# Side-chain substitutions in a nanobody against a Hyphomicrobiales surface antigen protein

The target was a surface antigen domain-containing protein from Hyphomicrobiales, represented by this sequence: MSDDDQLVTGSLKPQPVALSVPTGDAPQGIATTDWAQAKVALDQALKSRDTGASMPWQNTITGARGTSTPLGALKDNGCRDFRIGVVDSTGEHWVQGEACRDGKGTTLSQVRVLGRA

The starting binder was a nanobody (VHH) of 121 residues: EVQLVESGGGLVKPGGSLRLSCAASGFTFSLSRMAWFRQAPGKEREFVSAIRYDGPAFYVDSVKGRFTISRDNAKNSLYLQMNSLRAEDTAVYYCAAEDVSKQLPFVFHYWGQGTLVTVSS

Predicted complex (target, then binder):
């Protein structure tokens, strides 16, 4: 079980897996469909007139839920920091990063999952 | 009325330690997620650490290993033990609380007025 974290093999070989789940989008340990819900909520919160607005979200298929919260004011580069909290069957995940809006939507960068004690 | 009152801030030299306290009243502390935030001069308020009602704690990377959050549900009190303090830890530290009835996880509705921590030679 714990040695199942066989990450030791470290993806030695690119797999013949044809088309796989987008690997660069959702943070490690967060389901892709949950992350998609969190991003929709973040985009809604970024449109809010309220600088501290938090937008709740849920994924009724997985049972996950959470909140997406822009932090602080719009920076000179047109981006805002954010926090996304996820509650799912594996526990809680605290994610922070930077969100930048352009003509087609919201782009996230510096996405990181905060460590537990 | 909800109240969060921080104490324990002060002036300390780099490498030193401080213990912050937050006395809480007017809400169900024992069921609420609690947190510490800080705001350095000229900067936005930032998350430092949070603790669930039942003990699990979370920290930003810059304080992990140096700061320890804890709570005493019987005393409605939240604590932050700060060790190995650095100049960049200088900030006003705020106690924050979740309002469980709002069902908005990771959103803190109640805030204290803050206690100043200055780390300087």
């Amino acid at each position: 079980m714990s040695d199942d974290d066989q990450l030791v093999t470290g993806s030695l070989k690119p797999q013949p897996v044809a088309l796989s789940v987008p690997t660069g989008d959702a943070p490690q340990g967060i389901a892709t469909t949950d992350w998609a819900q969190a991003k929709v909520a973040l985009d809604q919160a970024l449109k809010s007139r309220d600088t501290g607005a938090s937008m709740p979200w849920q994924n009724t298929i997985t049972g996950a839920r959470g909140t997406s919260t822009p932090l602080g004011a719009l920076k000179d580069n047109g981006c805002r920091d954010f926090r996304i909290g996820v509650v799912d069957s594996t526990g809680e995940h605290w994610v922070q990063g930077e969100a930048c809006r352009d003509g087609k939507g919201t782009t996230l960068s510096q996405v990181r999952v905060l460590g537990r004690a | 009325e909800v109240q969060l009152v921080e104490s324990g801030g002060g002036l300390v030299k780099p490498g030193g330690s401080l213990r912050l306290s937050c006395a809480a009243s007017g809400f169900t502390f024992s069921l609420s997620r609690m947190a510490w935030f800080r705001q350095a001069p000229g900067k936005e308020r930032e998350f430092v650490s949070a603790i669930r009602y039942d003990g699990p704690a979370f920290y930003v990377d810059s304080v992990k290993g140096r700061f320890t959050i804890s709570r005493d549900n019987a005393k409605n009190s939240l604590y932050l033990q700060m060790n190995s303090l650095r100049a960049e830890d200088t900030a006003v530290y705020y106690c924050a609380a979740e309002d469980v009835s709002k069902q908005l996880p990771f959103v803190f509705h109640y805030w204290g007025q803050g206690t100043l921590v200055t780390v300087s030679s």

The site lay mostly on the target's β-strands. It included the small residues G66, T67 and G85, the nonpolar side chains of P56, V87, W94 and L114, and the charged R83 and E92, with S54, R116 and A117 in nearby loops. The nanobody met this surface with its three binding loops, CDR1, CDR2 and CDR3, and with part of its framework. Residues are numbered sequentially along each chain, not by an antibody scheme.

All the structures and binding effects here were computed, not measured. Each trial made one substitution in the best design so far, called the reference, beginning with the starting nanobody.

Trial 1. Carrying P to I at position 105, in CDR3, the binder was predicted to interact far more strongly with the target. The proline had rested against target G66 and V87 and made a backbone hydrogen bond to T67. Isoleucine kept all of that and added packing against T67 and G85. Glycines leave room on the face of a strand, and a branched nonpolar side chain probably filled it better than the compact proline ring. Binder E44 lost contact with target G72, and binder F106 with target V86 and V87, but the trade was favorable and this variant became the reference.

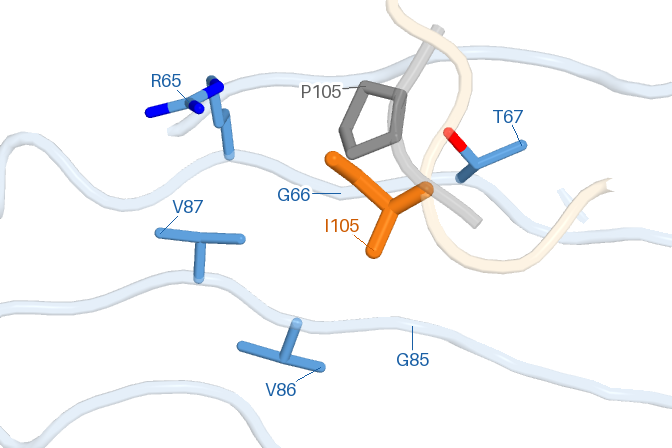
P to I at binder position 105, with the old side chain in gray, the new one in orange, and target residues including G66, T67, G85 and V87 in blue. Here and below, any dashes link polar atoms that lie close in one sampled model; a bond that most other predictions lack is treated as absent in the text.

Trial 2. When L to Q at position 104 was applied, predicted binding weakened sharply. This CDR3 leucine had packed against target P56 and T67, whereas glutamine only grazed those residues and S54. The side chains are of similar size, so the likely cost was placing a polar amide where a nonpolar group had covered the proline ring. The reference kept its leucine.

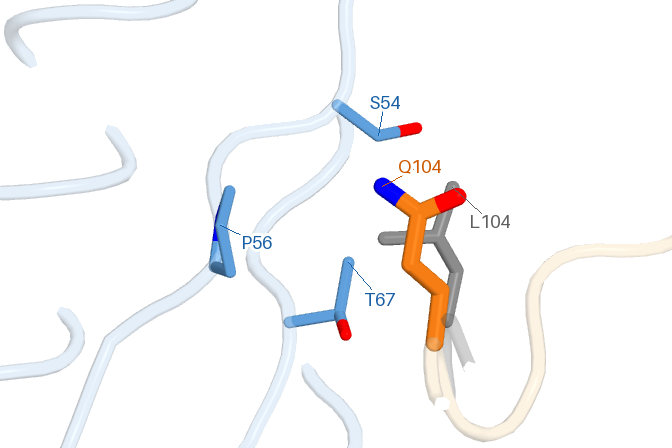
L to Q at binder position 104, beside target S54, P56 and T67.

Trial 3. The next substitution was L to Y at position 104, and computed binding worsened, though less than with glutamine. Tyrosine preserved the packing against target P56 and T67 and extended it to S54, while binder V107 settled against target T67. These added contacts did not explain the decline. Taken with trial 2, the result suggested a preference for a purely aliphatic side chain here, and leucine stayed.

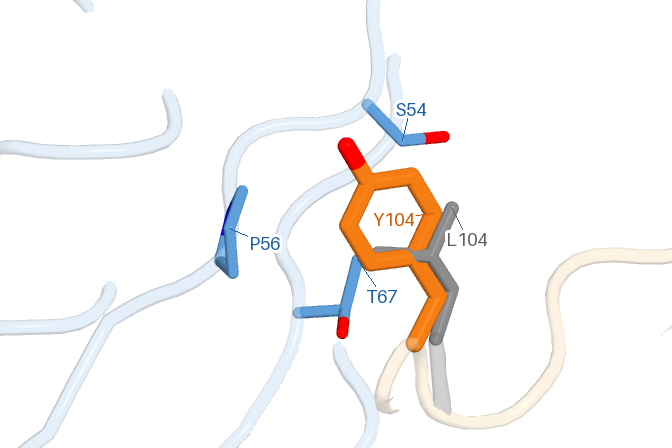
L to Y at binder position 104, beside target S54, P56 and T67.

Trial 4. Swapping S to R at position 101 left the nanobody about as good a binder in the prediction. Neither the serine nor the arginine made a lasting contact with the target, which probably explains how this CDR3 position absorbed such a change in size and charge. The substitution was not carried forward.

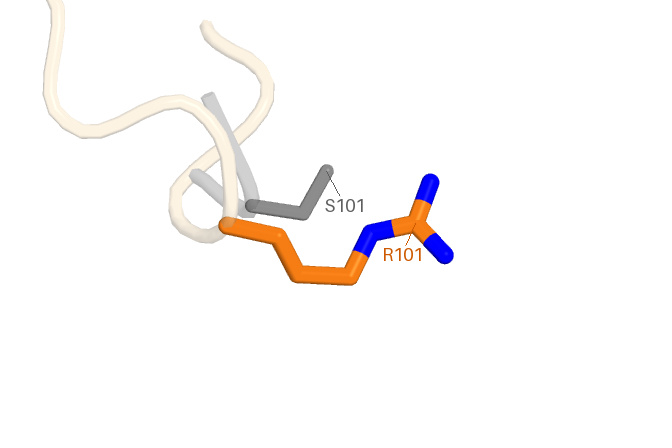
S to R at binder position 101, with no target residue near enough to be drawn.

Trial 5. With V to H at position 107, the binder was expected to hold the target far less tightly. In the reference, this CDR3 valine only brushed target S54, T67 and T69. The histidine variant could not be placed reliably on the target, so there were no new contacts to interpret. A larger, more polar ring may have fitted poorly here, and valine was retained.

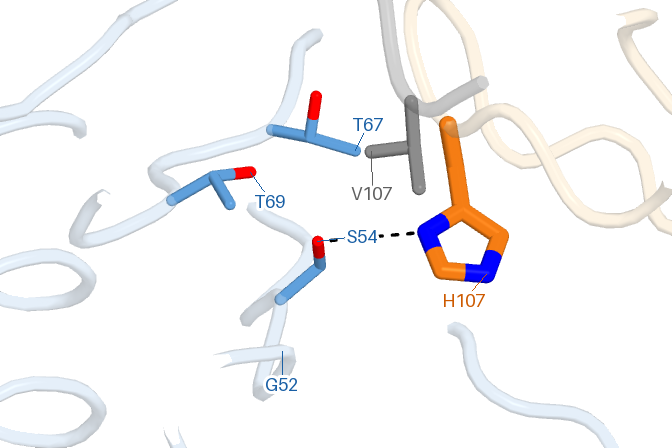
V to H at binder position 107, near target G52, S54, T67 and T69.

Trial 6. In the model, V to Q at position 107 rendered the binder much less sticky toward the target. Again the valine's light contacts gave way to an uncertain binding arrangement, and the reference stood. Both replacements were larger and more polar than valine and lacked its β-branching. Valine may therefore have mattered for fit or loop shape more than its slight contact with the target suggested.

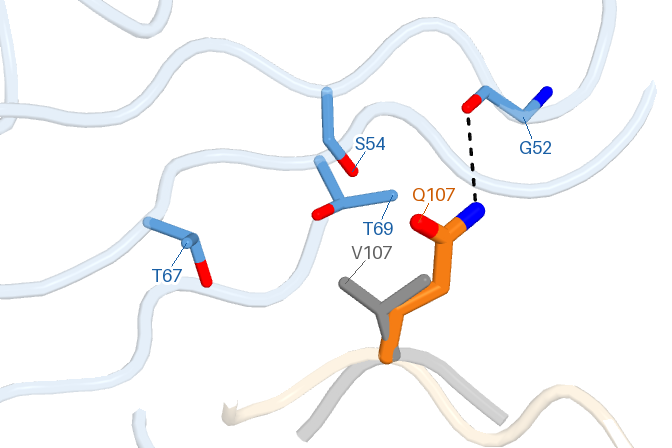
V to Q at binder position 107, near target G52, S54, T67 and T69.

Trial 7. Carrying F to M at position 58, in CDR2, the binder formed a stronger predicted interaction than the reference did. Phenylalanine had lain against target E92, W94 and R116, and methionine kept only W94. Elsewhere, binder I105 gained contact with target E92 and binder F106 with target H93, while binder A50 lost its contact with W94. The slimmer, more flexible side chain may have let CDR3 seat better while still covering the tryptophan. This variant, with both I105 and M58, became the reference.

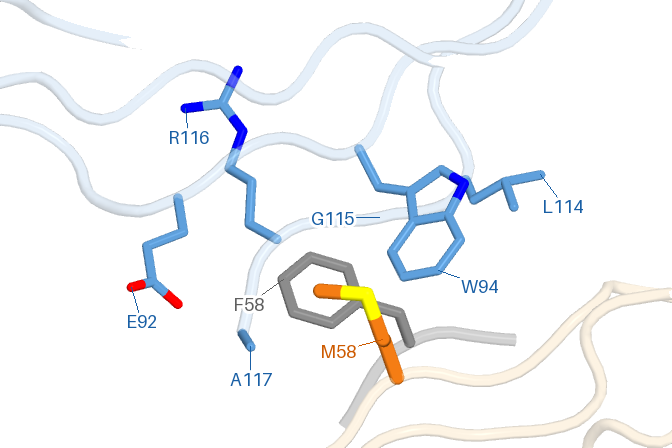
F to M at binder position 58, with target residues including E92, W94 and R116.

Trial 8. When A to W at position 57 was applied, the modelled grip on the target weakened greatly. The CDR2 alanine had only skimmed target R116 and A117. Tryptophan packed against E92 and A117, and binder F37 gained contact with target W94. However, binder I105 lost its packing against target E92, as did binder F106 against target R83. The bulky ring probably made its own contacts at the expense of more useful ones, so alanine stayed.

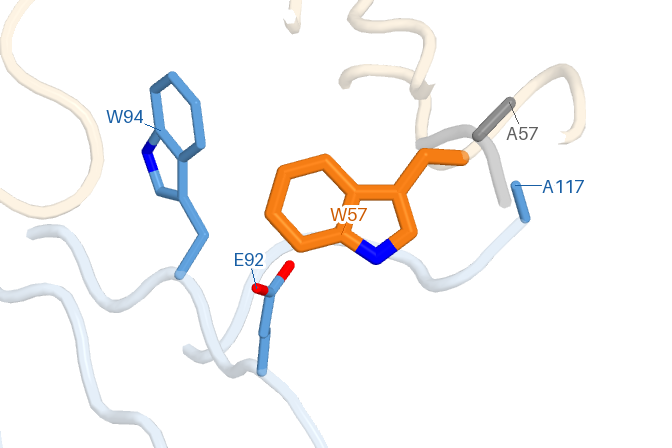
A to W at binder position 57, with target E92, W94 and A117.

Trial 9. Here the substitution was Q to H at position 103, and predicted binding held about level. Both side chains made only glancing contact with target T67. This CDR3 position seemed to contribute little through either polar residue, and the reference was unchanged.

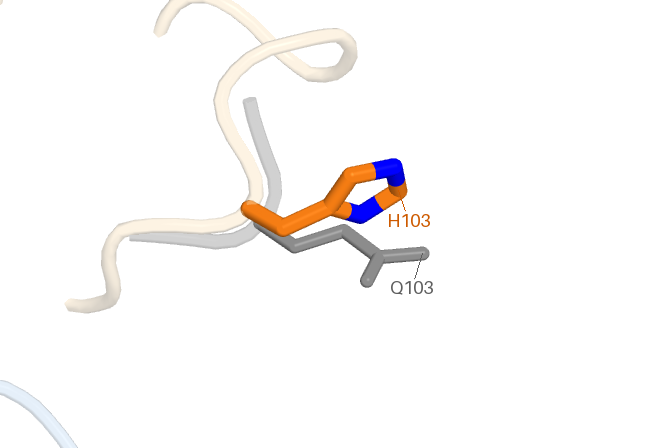
Q to H at binder position 103, with no target residue close enough to appear.

Trial 10. Swapping R to Y at position 33, in CDR1, left a far weaker binder by prediction. Arginine had formed a salt bridge with target E92, whereas the uncharged tyrosine found no stable partner on the target. CDR3 also lost packing, between binder I105 and target E92 and between binder F106 and target R83 and H93. The charge pair thus appeared to help position the neighboring interface. Arginine was kept.

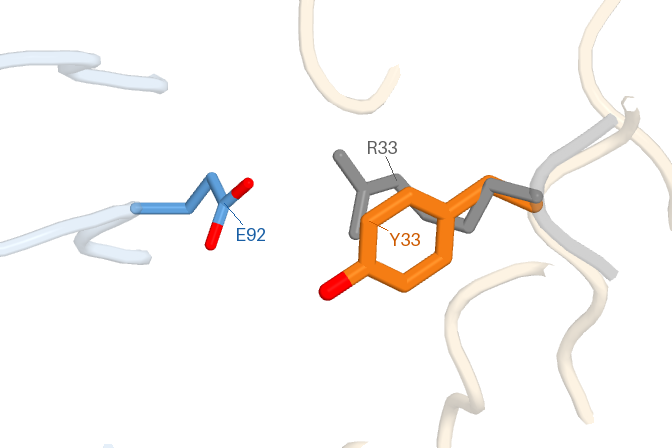
R to Y at binder position 33, with target E92.

Trial 11. With I to P at position 105, which restored the starting residue alongside M58, the binder was expected to bind far less tightly. Proline kept the backbone hydrogen bond to target T67 and the packing against G66, T67 and V87, but did not reach G85 or E92. Binder F106 lost packing against target R83 and gained it against E92, and binder V107 gained it against T67. As in trial 1, the residue that reached G85 was favored, and isoleucine remained.

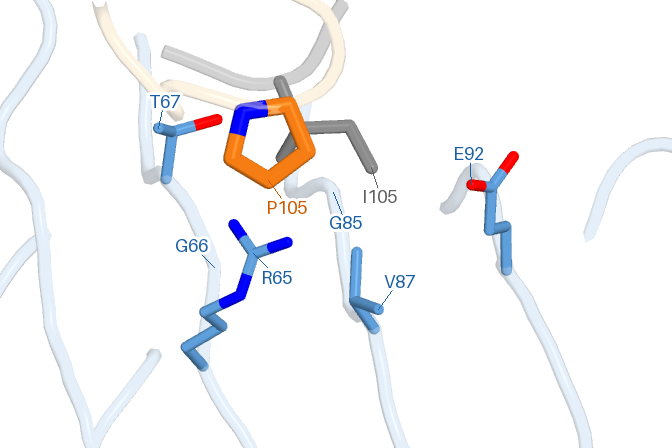
I to P at binder position 105, with target residues including G66, T67, G85, V87 and E92.

Trial 12. In the model, P to A at position 56 made the binder neither noticeably more nor less sticky. This CDR2 residue lay just within reach of target A117 as either proline or alanine. The proline's rigidity was apparently not needed for binding, but removing it offered no clear benefit, so the reference stood.

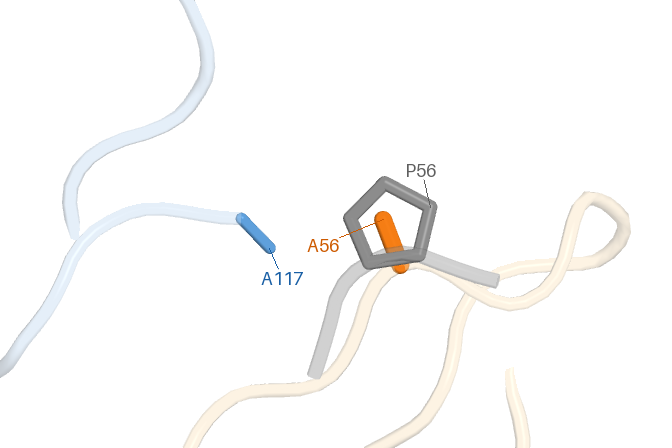
P to A at binder position 56, near target A117.

Trial 13. Carrying F to I at position 108, the binder had a much weaker computed interaction than the reference. The CDR3 phenylalanine had packed against target W94, and with isoleucine the complex had no dependable geometry. Being nonpolar was evidently not enough, perhaps because meeting the tryptophan required the reach and flat face of an aromatic ring. Phenylalanine was retained.

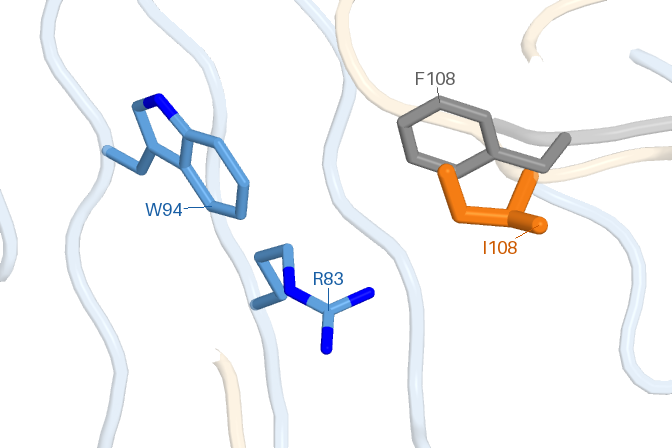
F to I at binder position 108, with target R83 and W94.

Trial 14. When R to Q at position 52 was applied, predicted binding fell steeply. In the reference, this CDR2 arginine joined binder R33 in forming salt bridges with target E92. Glutamine can donate hydrogen bonds, but it is shorter and uncharged. The variant's placement was too uncertain to inspect, leaving the lost charge pair as the likely cause. The reference kept R52.

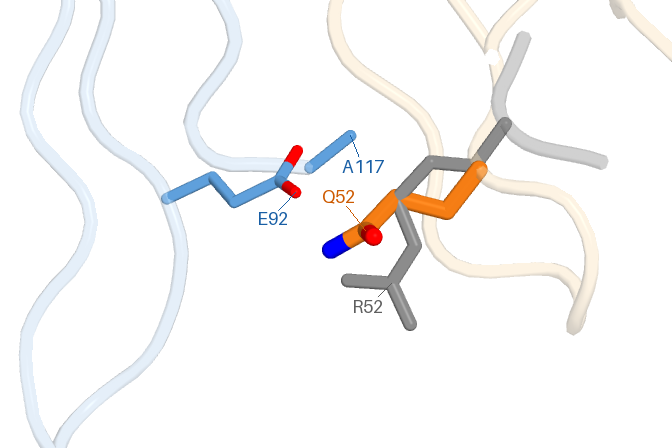
R to Q at binder position 52, with target E92 and A117.

Trial 15. For R to G at position 33, the computed consequence was much poorer binding. Glycine removed the side chain that had paired with target E92, and no trustworthy bound arrangement emerged. Added backbone flexibility may have contributed, but the missing positive charge would account for both this result and the one with tyrosine. Arginine again stayed.

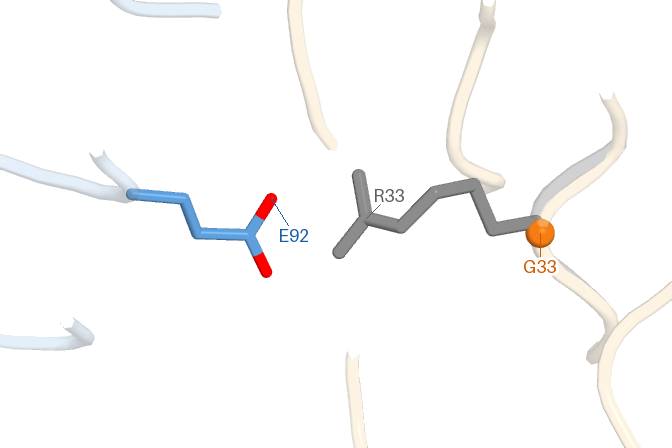
R to G at binder position 33, with the variant laid onto the reference's pose beside target E92.

Trial 16. Swapping F to W at position 106 was predicted to leave a far weaker binder. This CDR3 phenylalanine had packed against target R83, G85, H93 and W94. Tryptophan preserved the backbone hydrogen bond to R83 but packed only against W94, and binder I105 lost contact with target E92. The larger ring probably could not settle into the same space over G85, and the substitution was not kept.

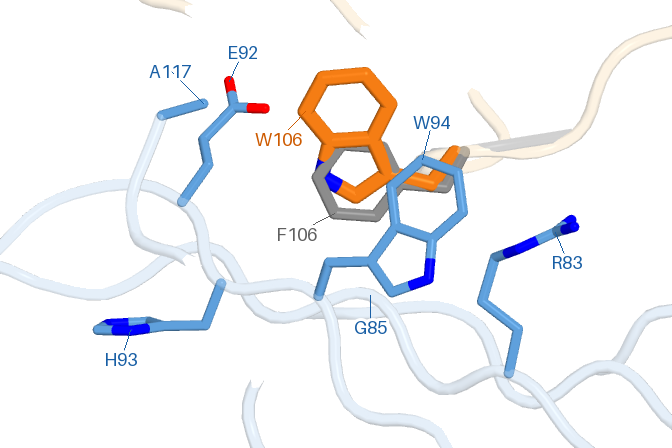
F to W at binder position 106, with target residues including R83, G85, H93 and W94.

The best design in the series was the one from trial 7, combining P to I at position 105 with F to M at position 58. Its interface was modelled with confidence, and its predicted binding was far better than that of the starting nanobody.

Its sequence was: EVQLVESGGGLVKPGGSLRLSCAASGFTFSLSRMAWFRQAPGKEREFVSAIRYDGPAMYVDSVKGRFTISRDNAKNSLYLQMNSLRAEDTAVYYCAAEDVSKQLIFVFHYWGQGTLVTVSS

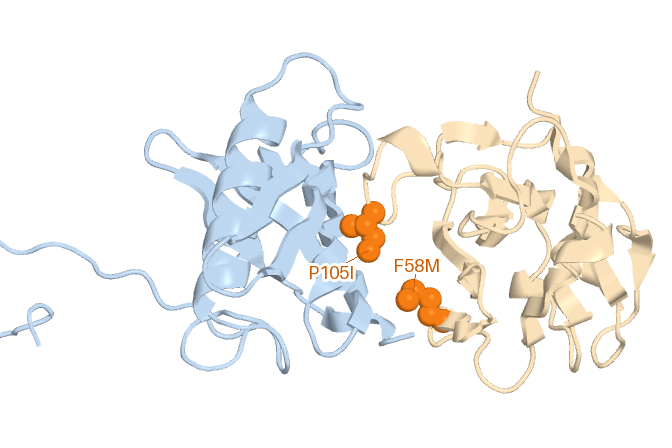
The whole final complex, with the target in pale blue, the binder in pale orange, and the side chains that differ from the start as orange spheres.

Against this target, the predictions favored closely fitted nonpolar side chains across the strands, with positive charge beside target E92. Binder R33 and R52 supplied that charge, and neither appeared able to cover for the other. In CDR3, the preferred residues were leucine at 104 against target P56 and T67, isoleucine at 105 over G66, G85 and V87, and phenylalanine at 106 among R83, G85, H93 and W94. Backbone hydrogen bonds from positions 105 and 106 to target T67 and R83 accompanied this packing. Target W94 was also met by an aromatic F108, a flexible M58 and the framework residue F47, which was never varied.

The predictions argued against removing either arginine's charge, putting glutamine or tyrosine at binder position 104, using proline at 105, placing larger polar residues at 107, or exchanging the ring at 108 for isoleucine. They also disfavored the bulk of tryptophan at 57 and 106. Binder positions 56, 101 and 103 tolerated the one substitution each received, but light contact did not guarantee such freedom, as 57 and 107 showed. Overall, predicted binding favored side chains whose shape and charge suited their place over those that simply touched more of the target.